# Tuning a minibinder against the ferric iron reductase FhuF

The starting design is a 65-residue minibinder that lays its third strand alongside a strand of the target, the ferric iron reductase FhuF from Bacillaceae. Every structure and binding outcome described here is computed, not measured.

Target sequence: MSLPFVQKQSEQIEATNLILPETCEAYIHKLGKAIDSPSLLVSASQFSKWYARAFACRALKLQTTDGKCIDVSLEKTIIHIDSAGDKWKQEIELLSRKPITASWDETIYKVFCDHLTPIWRTLNEITKIPMPTLWENTAVRVFSLYEKAFAKNADMKFRDQLNKDLHYLVYEASGELFGETSNPLYPFYTGDAGTRRRKTCCFYYKTGEGNYCTACPKVCEKS

Starting binder: MTFEIEVDDDGNVILYGPAPLYDPNGEPDEVKSRIVTWFGGATEEEIEAARQRIRRRVEELRRQR

The binder's Ile35, Thr37 and Phe39 pair backbone to backbone with target Ile92, Gln90 and Trp88. Nearby, the binder's acidic Glu4, Glu6 and Asp10 face lysines and arginines on the target's helices. This design is our first lead.

## D9T + Y16D + Y22L + G41Q

Binder Tyr16 rests against target Arg58, while Asp9, Tyr22 and Gly41 only graze the target. Given these replacements, the binder will likely bind far worse. No reliable pose emerges, perhaps because aspartate cannot supply the tyrosine's broad packing surface.

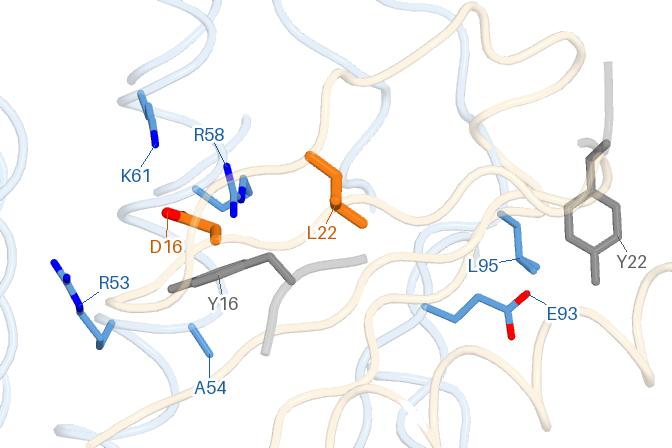
Y16D and Y22L overlaid on the lead's pose near target Arg58 and Leu95, with old side chains gray, new ones orange and target residues blue. These views use one predicted model apiece and draw its polar contacts as dashes; some don't hold up in repeat predictions, and the text doesn't count them.

## E6R + D10E + L21M + V31T

Binder Glu6 forms a salt bridge with target Arg53, and Asp10 with target Lys49 and Arg141. Val31 meets target Ile70, and Leu21 brushes target Arg97. With these replacements, predicted binding weakens sharply. The binder finds no settled position, and an arginine facing target Arg53 is one plausible cause.

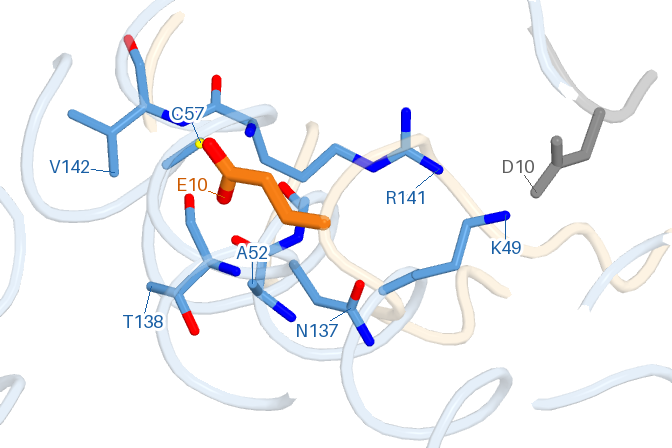
D10E overlaid on the lead's pose near target Lys49, Arg53 and Arg141.

## D10I + A19Y + V36R + T37D

Besides its salt bridges, binder Asp10 contacts target Tyr204. Val36 lies against target Lys89 and Glu91, Thr37 hydrogen-bonds to target Trp50, and Ala19 has no steady partner. The predicted outcome is a large loss of binding, with no dependable pose. Removing Asp10's charge or putting a carboxylate against the tryptophan could each be costly.

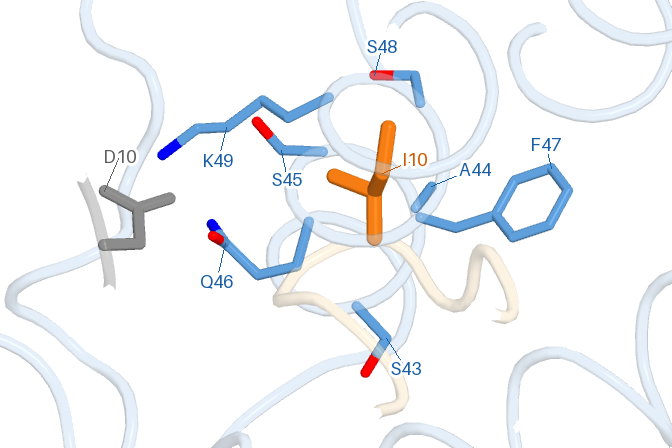
D10I overlaid on the lead's pose near target Gln46 and Lys49.

## D29Q + V36P

Binder Asp29 skims target Arg97, while Val36 sits within the paired strand. In predicted binding, this variant is a long step backward from the current lead. Its placement is uncertain, possibly because proline, lacking an amide hydrogen, distorts the strand.

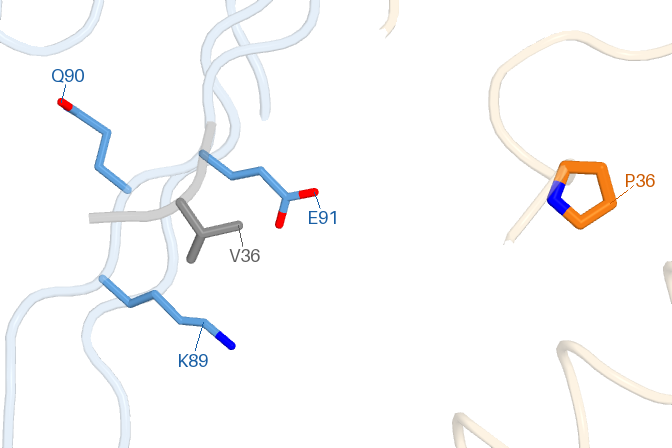
V36P overlaid on the lead's pose beside target Lys89, Gln90 and Glu91.

## D9E + S33V

Binder Asp9 hardly reaches target Thr214, and Ser33 lies against target Leu94. When these replacements enter the current lead, modelled binding improves. Glu9 forms a salt bridge with target Arg141, and Val33 adds a backbone hydrogen bond to target Leu94. Elsewhere, binder Leu21 settles against target Ile70 and Pro99. Glutamate's reach and valine's preference for strands may both help, and both are carried forward.

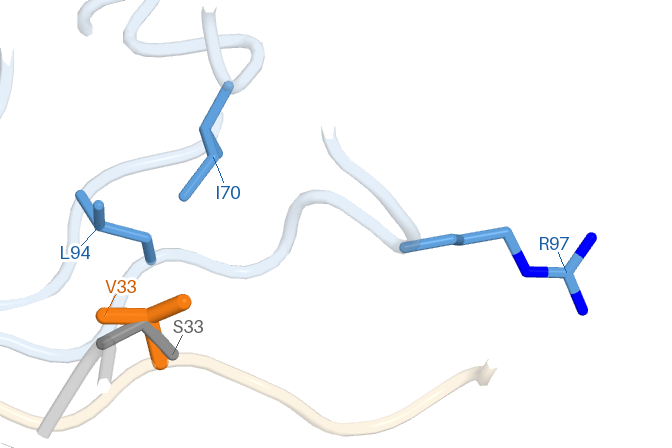
S33V with target Ile70, Leu94 and Arg97.

## E30Q + W38F

Binder Glu30 pairs with target Arg97, and Trp38 leans on target Lys89. Given these replacements, expected binding is greatly diminished. No convincing pose remains, a severe result that the contacts do not readily explain for such conservative changes.

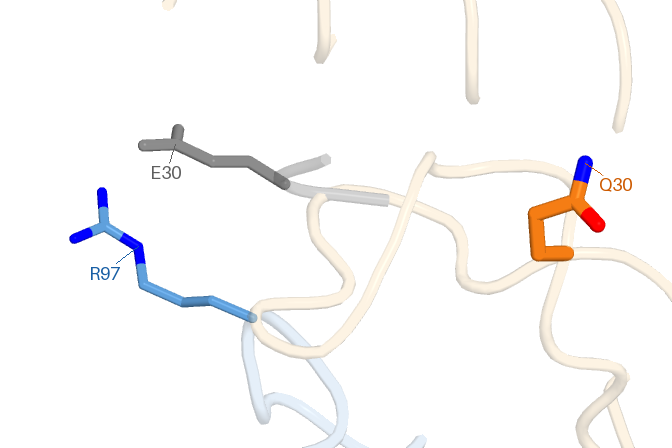
E30Q overlaid on the lead's pose beside target Arg97.

## Y16P + L21A + E30Q + T37Y

Binder Tyr16 covers target Ala54 and Arg58, while Leu21, Glu30 and Thr37 engage target Ile70, Arg97 and Trp50 respectively. With these replacements, the binder is predicted to bind far worse. It cannot be placed reliably. I suspect the proline in the second strand, or tyrosine crowding target Trp50.

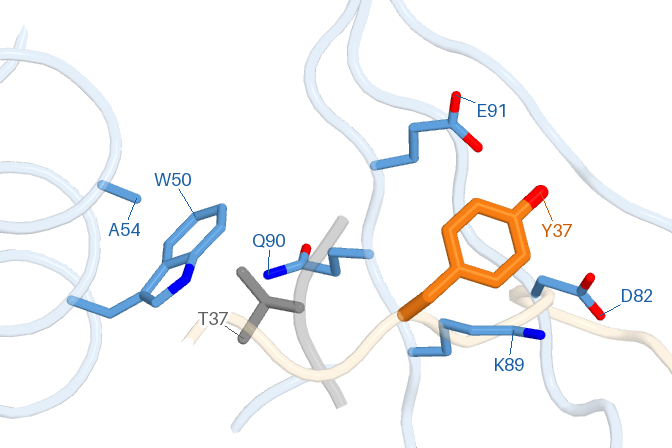
T37Y overlaid on the lead's pose near target Trp50 and Gln90.

## E6L + E30L

Binder Glu6 and Glu30 form salt bridges with target Arg53 and Arg97 respectively. When both become leucine, modelled contact with the target should weaken drastically. No clear pose survives, plausibly because leucine offers these arginines no countercharge.

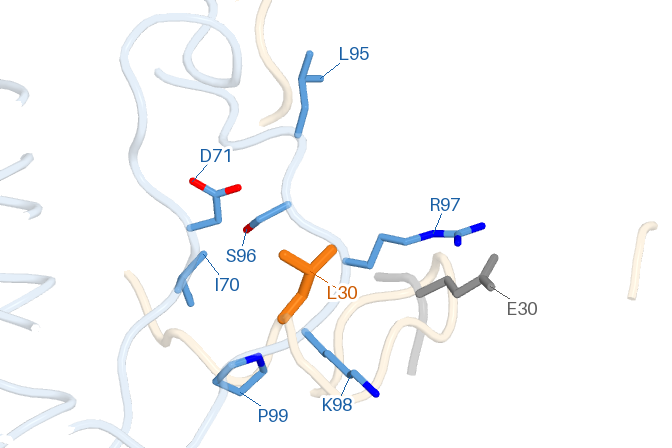
E30L overlaid on the lead's pose near target Ser96 and Arg97.

## E6L + G40E

Binder Glu6 pairs with target Arg53, and Gly40, in a loop, makes a backbone hydrogen bond to target Lys87. The computed outcome is a large loss of binding, without a trustworthy pose. The recurrence of E6L suggests that this acid matters, though the loop may also need glycine's flexibility.

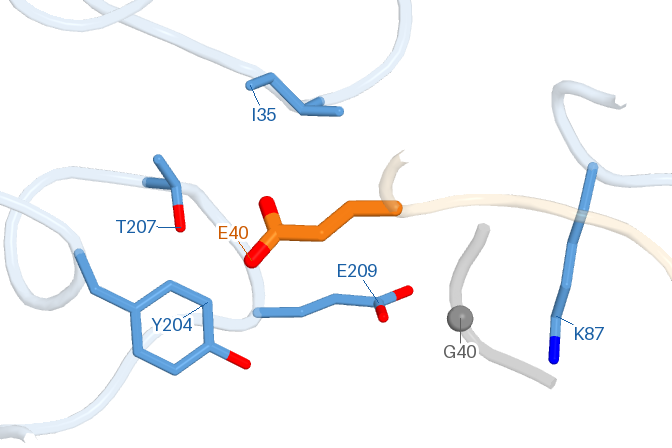
G40E overlaid on the lead's pose near target Lys87 and Tyr204.

## L21P + F39Y

Binder Leu21 touches target Ile70 and Pro99, and Phe39 nestles among target Leu31, Trp50, Trp88 and Gln90. In predicted binding, this variant falls far behind the current lead. Its position is unresolved. Proline may disrupt the second strand, and the added hydroxyl may suit the largely nonpolar pocket poorly.

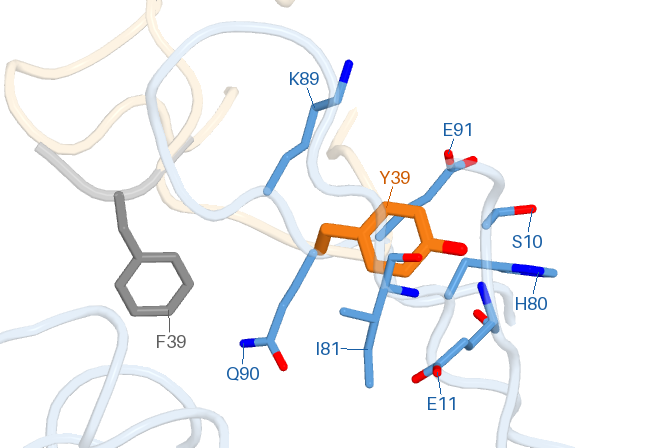
F39Y overlaid on the lead's pose near target Lys89, Gln90 and Glu91.

## E30H + R34L

Binder Glu30 pairs with target Arg97, and Arg34 with target Glu91 and Glu93. When these replacements are introduced, predicted binding declines. His30 only grazes target Ser96, Leu34 keeps just its packing against target Glu93, and binder Leu21 leaves target Ile70 and Pro99. Losing the positive charge between the target's glutamates probably contributes.

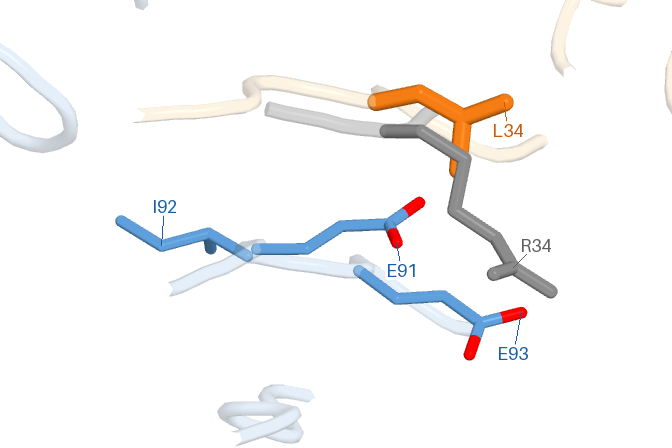
R34L with target Glu91, Ile92 and Glu93.

## D10S + I35V

Binder Asp10 bridges target Lys49 and Arg141, while Ile35 fits against target Ala54, Arg58 and Ile92. With these smaller side chains, expected binding is much diminished. The pose becomes unreliable, perhaps because serine gives up the charge and valine fills less space.

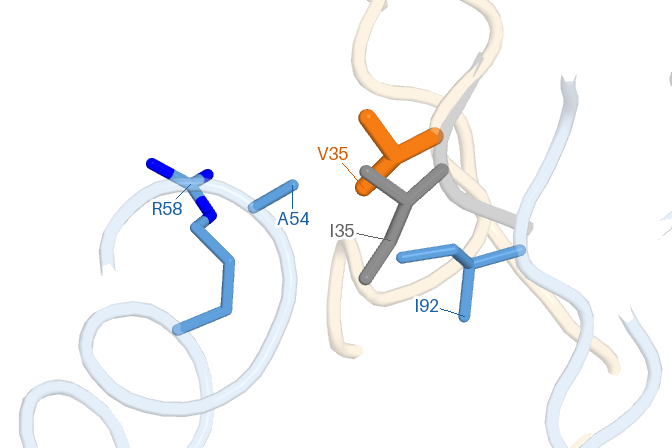
I35V with target Ala54, Arg58 and Ile92.

## E9L + D29E

Binder Glu9 pairs with target Arg141, and Asp29 lightly touches target Arg97 and Lys98. If given these replacements, the binder will likely bind far worse. No definite pose is found. A leucine in this polar loop may be unfavorable, though its effect cannot be separated from that of D29E.

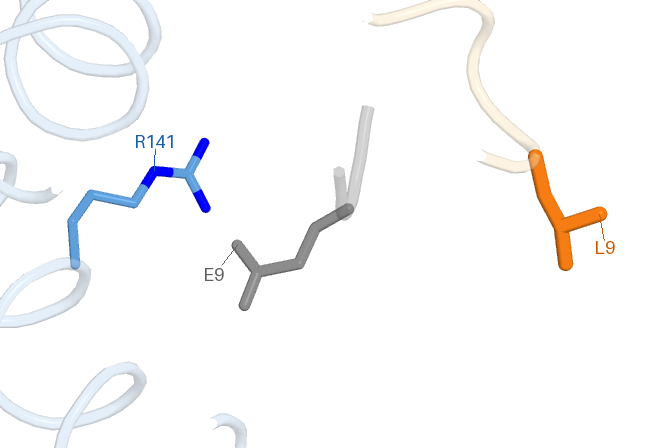
E9L overlaid on the lead's pose beside target Arg141.

## D29W + F39Y

Binder Asp29 sits at the fringe by target Arg97 and Lys98, whereas Phe39 lies against target Trp50 and Trp88. With these replacements applied, predicted contact weakens severely. Again a Tyr39 variant lacks a secure pose, although the bulky Trp29 could also be responsible.

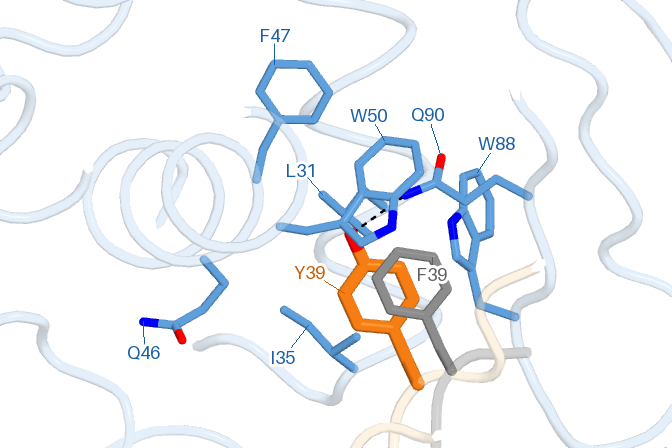
F39Y with target Leu31, Trp50, Trp88 and Gln90.

## P18R + E30Q

Binder Pro18 has no steady target contact, and Glu30 holds its salt bridge to target Arg97. The predicted outcome is a large gain in binding, and this variant becomes the current lead.

Arg18 merely brushes target Leu62, while Gln30 lies against target Leu95 and Ser96. Binder Val31 gains packing with target Ile70 and Ser96, and Glu6 a salt bridge to target Arg58, although Tyr16 and Leu21 lose some packing. E30Q also appeared in variants that fared badly, so context seems to matter. Removing a strand proline may let the sheet seat better.

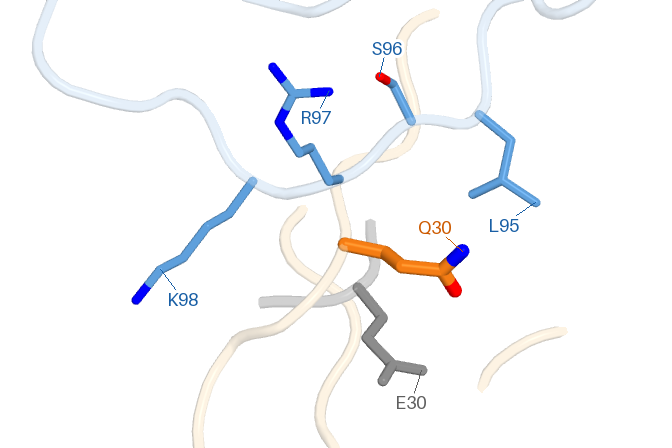
E30Q with target Leu95, Ser96, Arg97 and Lys98.

## Q30M + F39Y

Binder Gln30 contacts target Leu95 and Ser96, and Phe39 contacts target Trp50, Trp88 and Gln90. For modelled binding, this is a major step backward, leaving no credible pose. F39Y has now fared badly with three different partners, which points to the hydroxyl without isolating it.

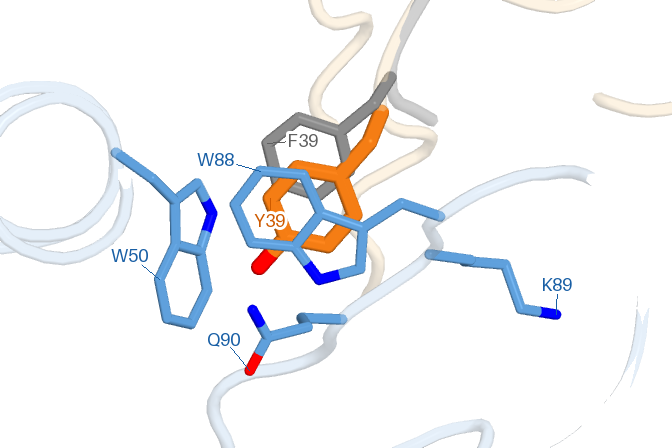
F39Y overlaid on the lead's pose near target Trp50 and Trp88.

## E9D + K32Y + W38F + R56E

Binder Glu9 engages target Arg141 and Ser144, and Lys32 pairs with target Glu93 while touching target Leu95. Trp38 rests on target Lys89, and Arg56 has no steady target partner. When these replacements enter the current lead, predicted binding improves, and all four are kept.

Asp9 retains the hydrogen bond to target Ser144, Tyr32 hydrogen-bonds to and lies against target Glu93, and Phe38 still meets target Lys89. Binder Arg57 gains a salt bridge to target Glu93. The rearrangement around that glutamate may explain the gain, but no single replacement can claim it.

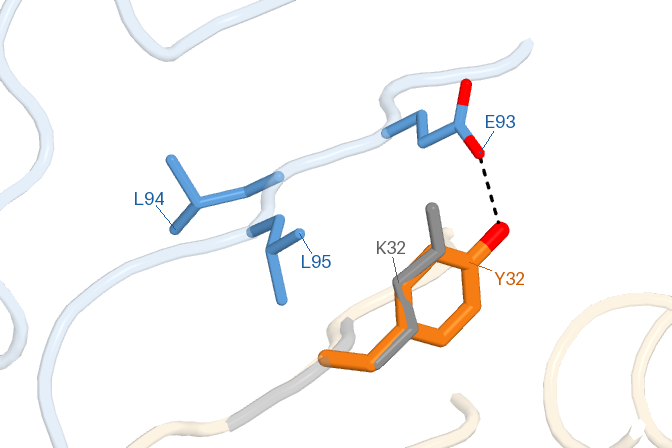
K32Y with target Glu93, Leu94 and Leu95.

## L21Y + Q30H + V33I + R57K

Binder Leu21 and Gln30 touch target Leu95, Val33 pairs with target Leu94, and Arg57 bridges to target Glu93. Given these replacements, expected binding is diminished. Tyr21 and Ile33 keep their predecessors' contacts, but His30 shifts toward target Arg97, Lys57 scarcely reaches target Glu93, and binder Val31 loses target Ile70 and Pro99. The lost salt bridge and packing are plausible causes.

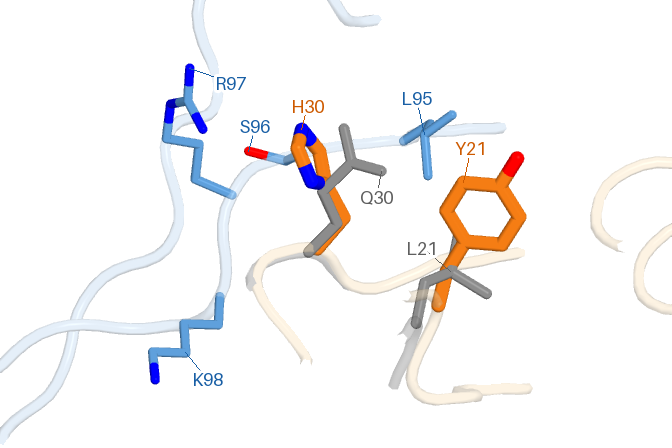
Q30H and L21Y with target Leu95, Ser96, Arg97 and Lys98.

## The final design and what FhuF wants

The best design is the E9D + K32Y + W38F + R56E variant, predicted to bind far better than the start. With position 9 back to aspartate, its net replacements are P18R + E30Q + K32Y + S33V + W38F + R56E.

Final binder: MTFEIEVDDDGNVILYGRAPLYDPNGEPDQVYVRIVTFFGGATEEEIEAARQRIRERVEELRRQR

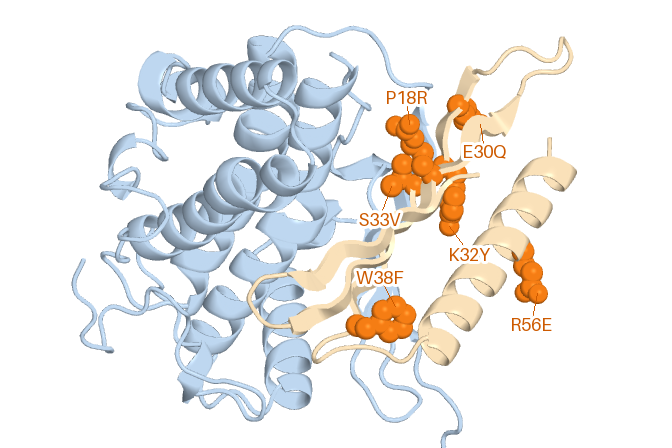
The final complex, with the target pale blue, the binder pale orange and side chains that differ from the start as orange spheres.

The predictions favor a binder that extends the target's sheet, with binder Val31, Val33, Ile35, Thr37 and Phe39 paired through their backbones to target Ser96, Leu94, Ile92, Gln90 and Trp88. Beta-branched side chains appear to suit this strand, followed by phenylalanine against target Trp50 and Trp88. The best design also has neutral glutamine at binder position 30, aromatics at 32 and 38, and arginine in place of proline at 18.

Around the strand, the predictions favor complementary charge: acids at binder positions 4, 6 and 10 for target Lys49, Arg53, Arg58, Lys61 and Arg141, and arginines at binder positions 34 and 57 for target Glu91 and Glu93.

They disfavor new prolines in the binder's strands, tyrosine at 39, charged or bulky residues at 37, and loss of the charges at 6, 10 or 34. Because every variant combines replacements, each of these preferences remains an inference.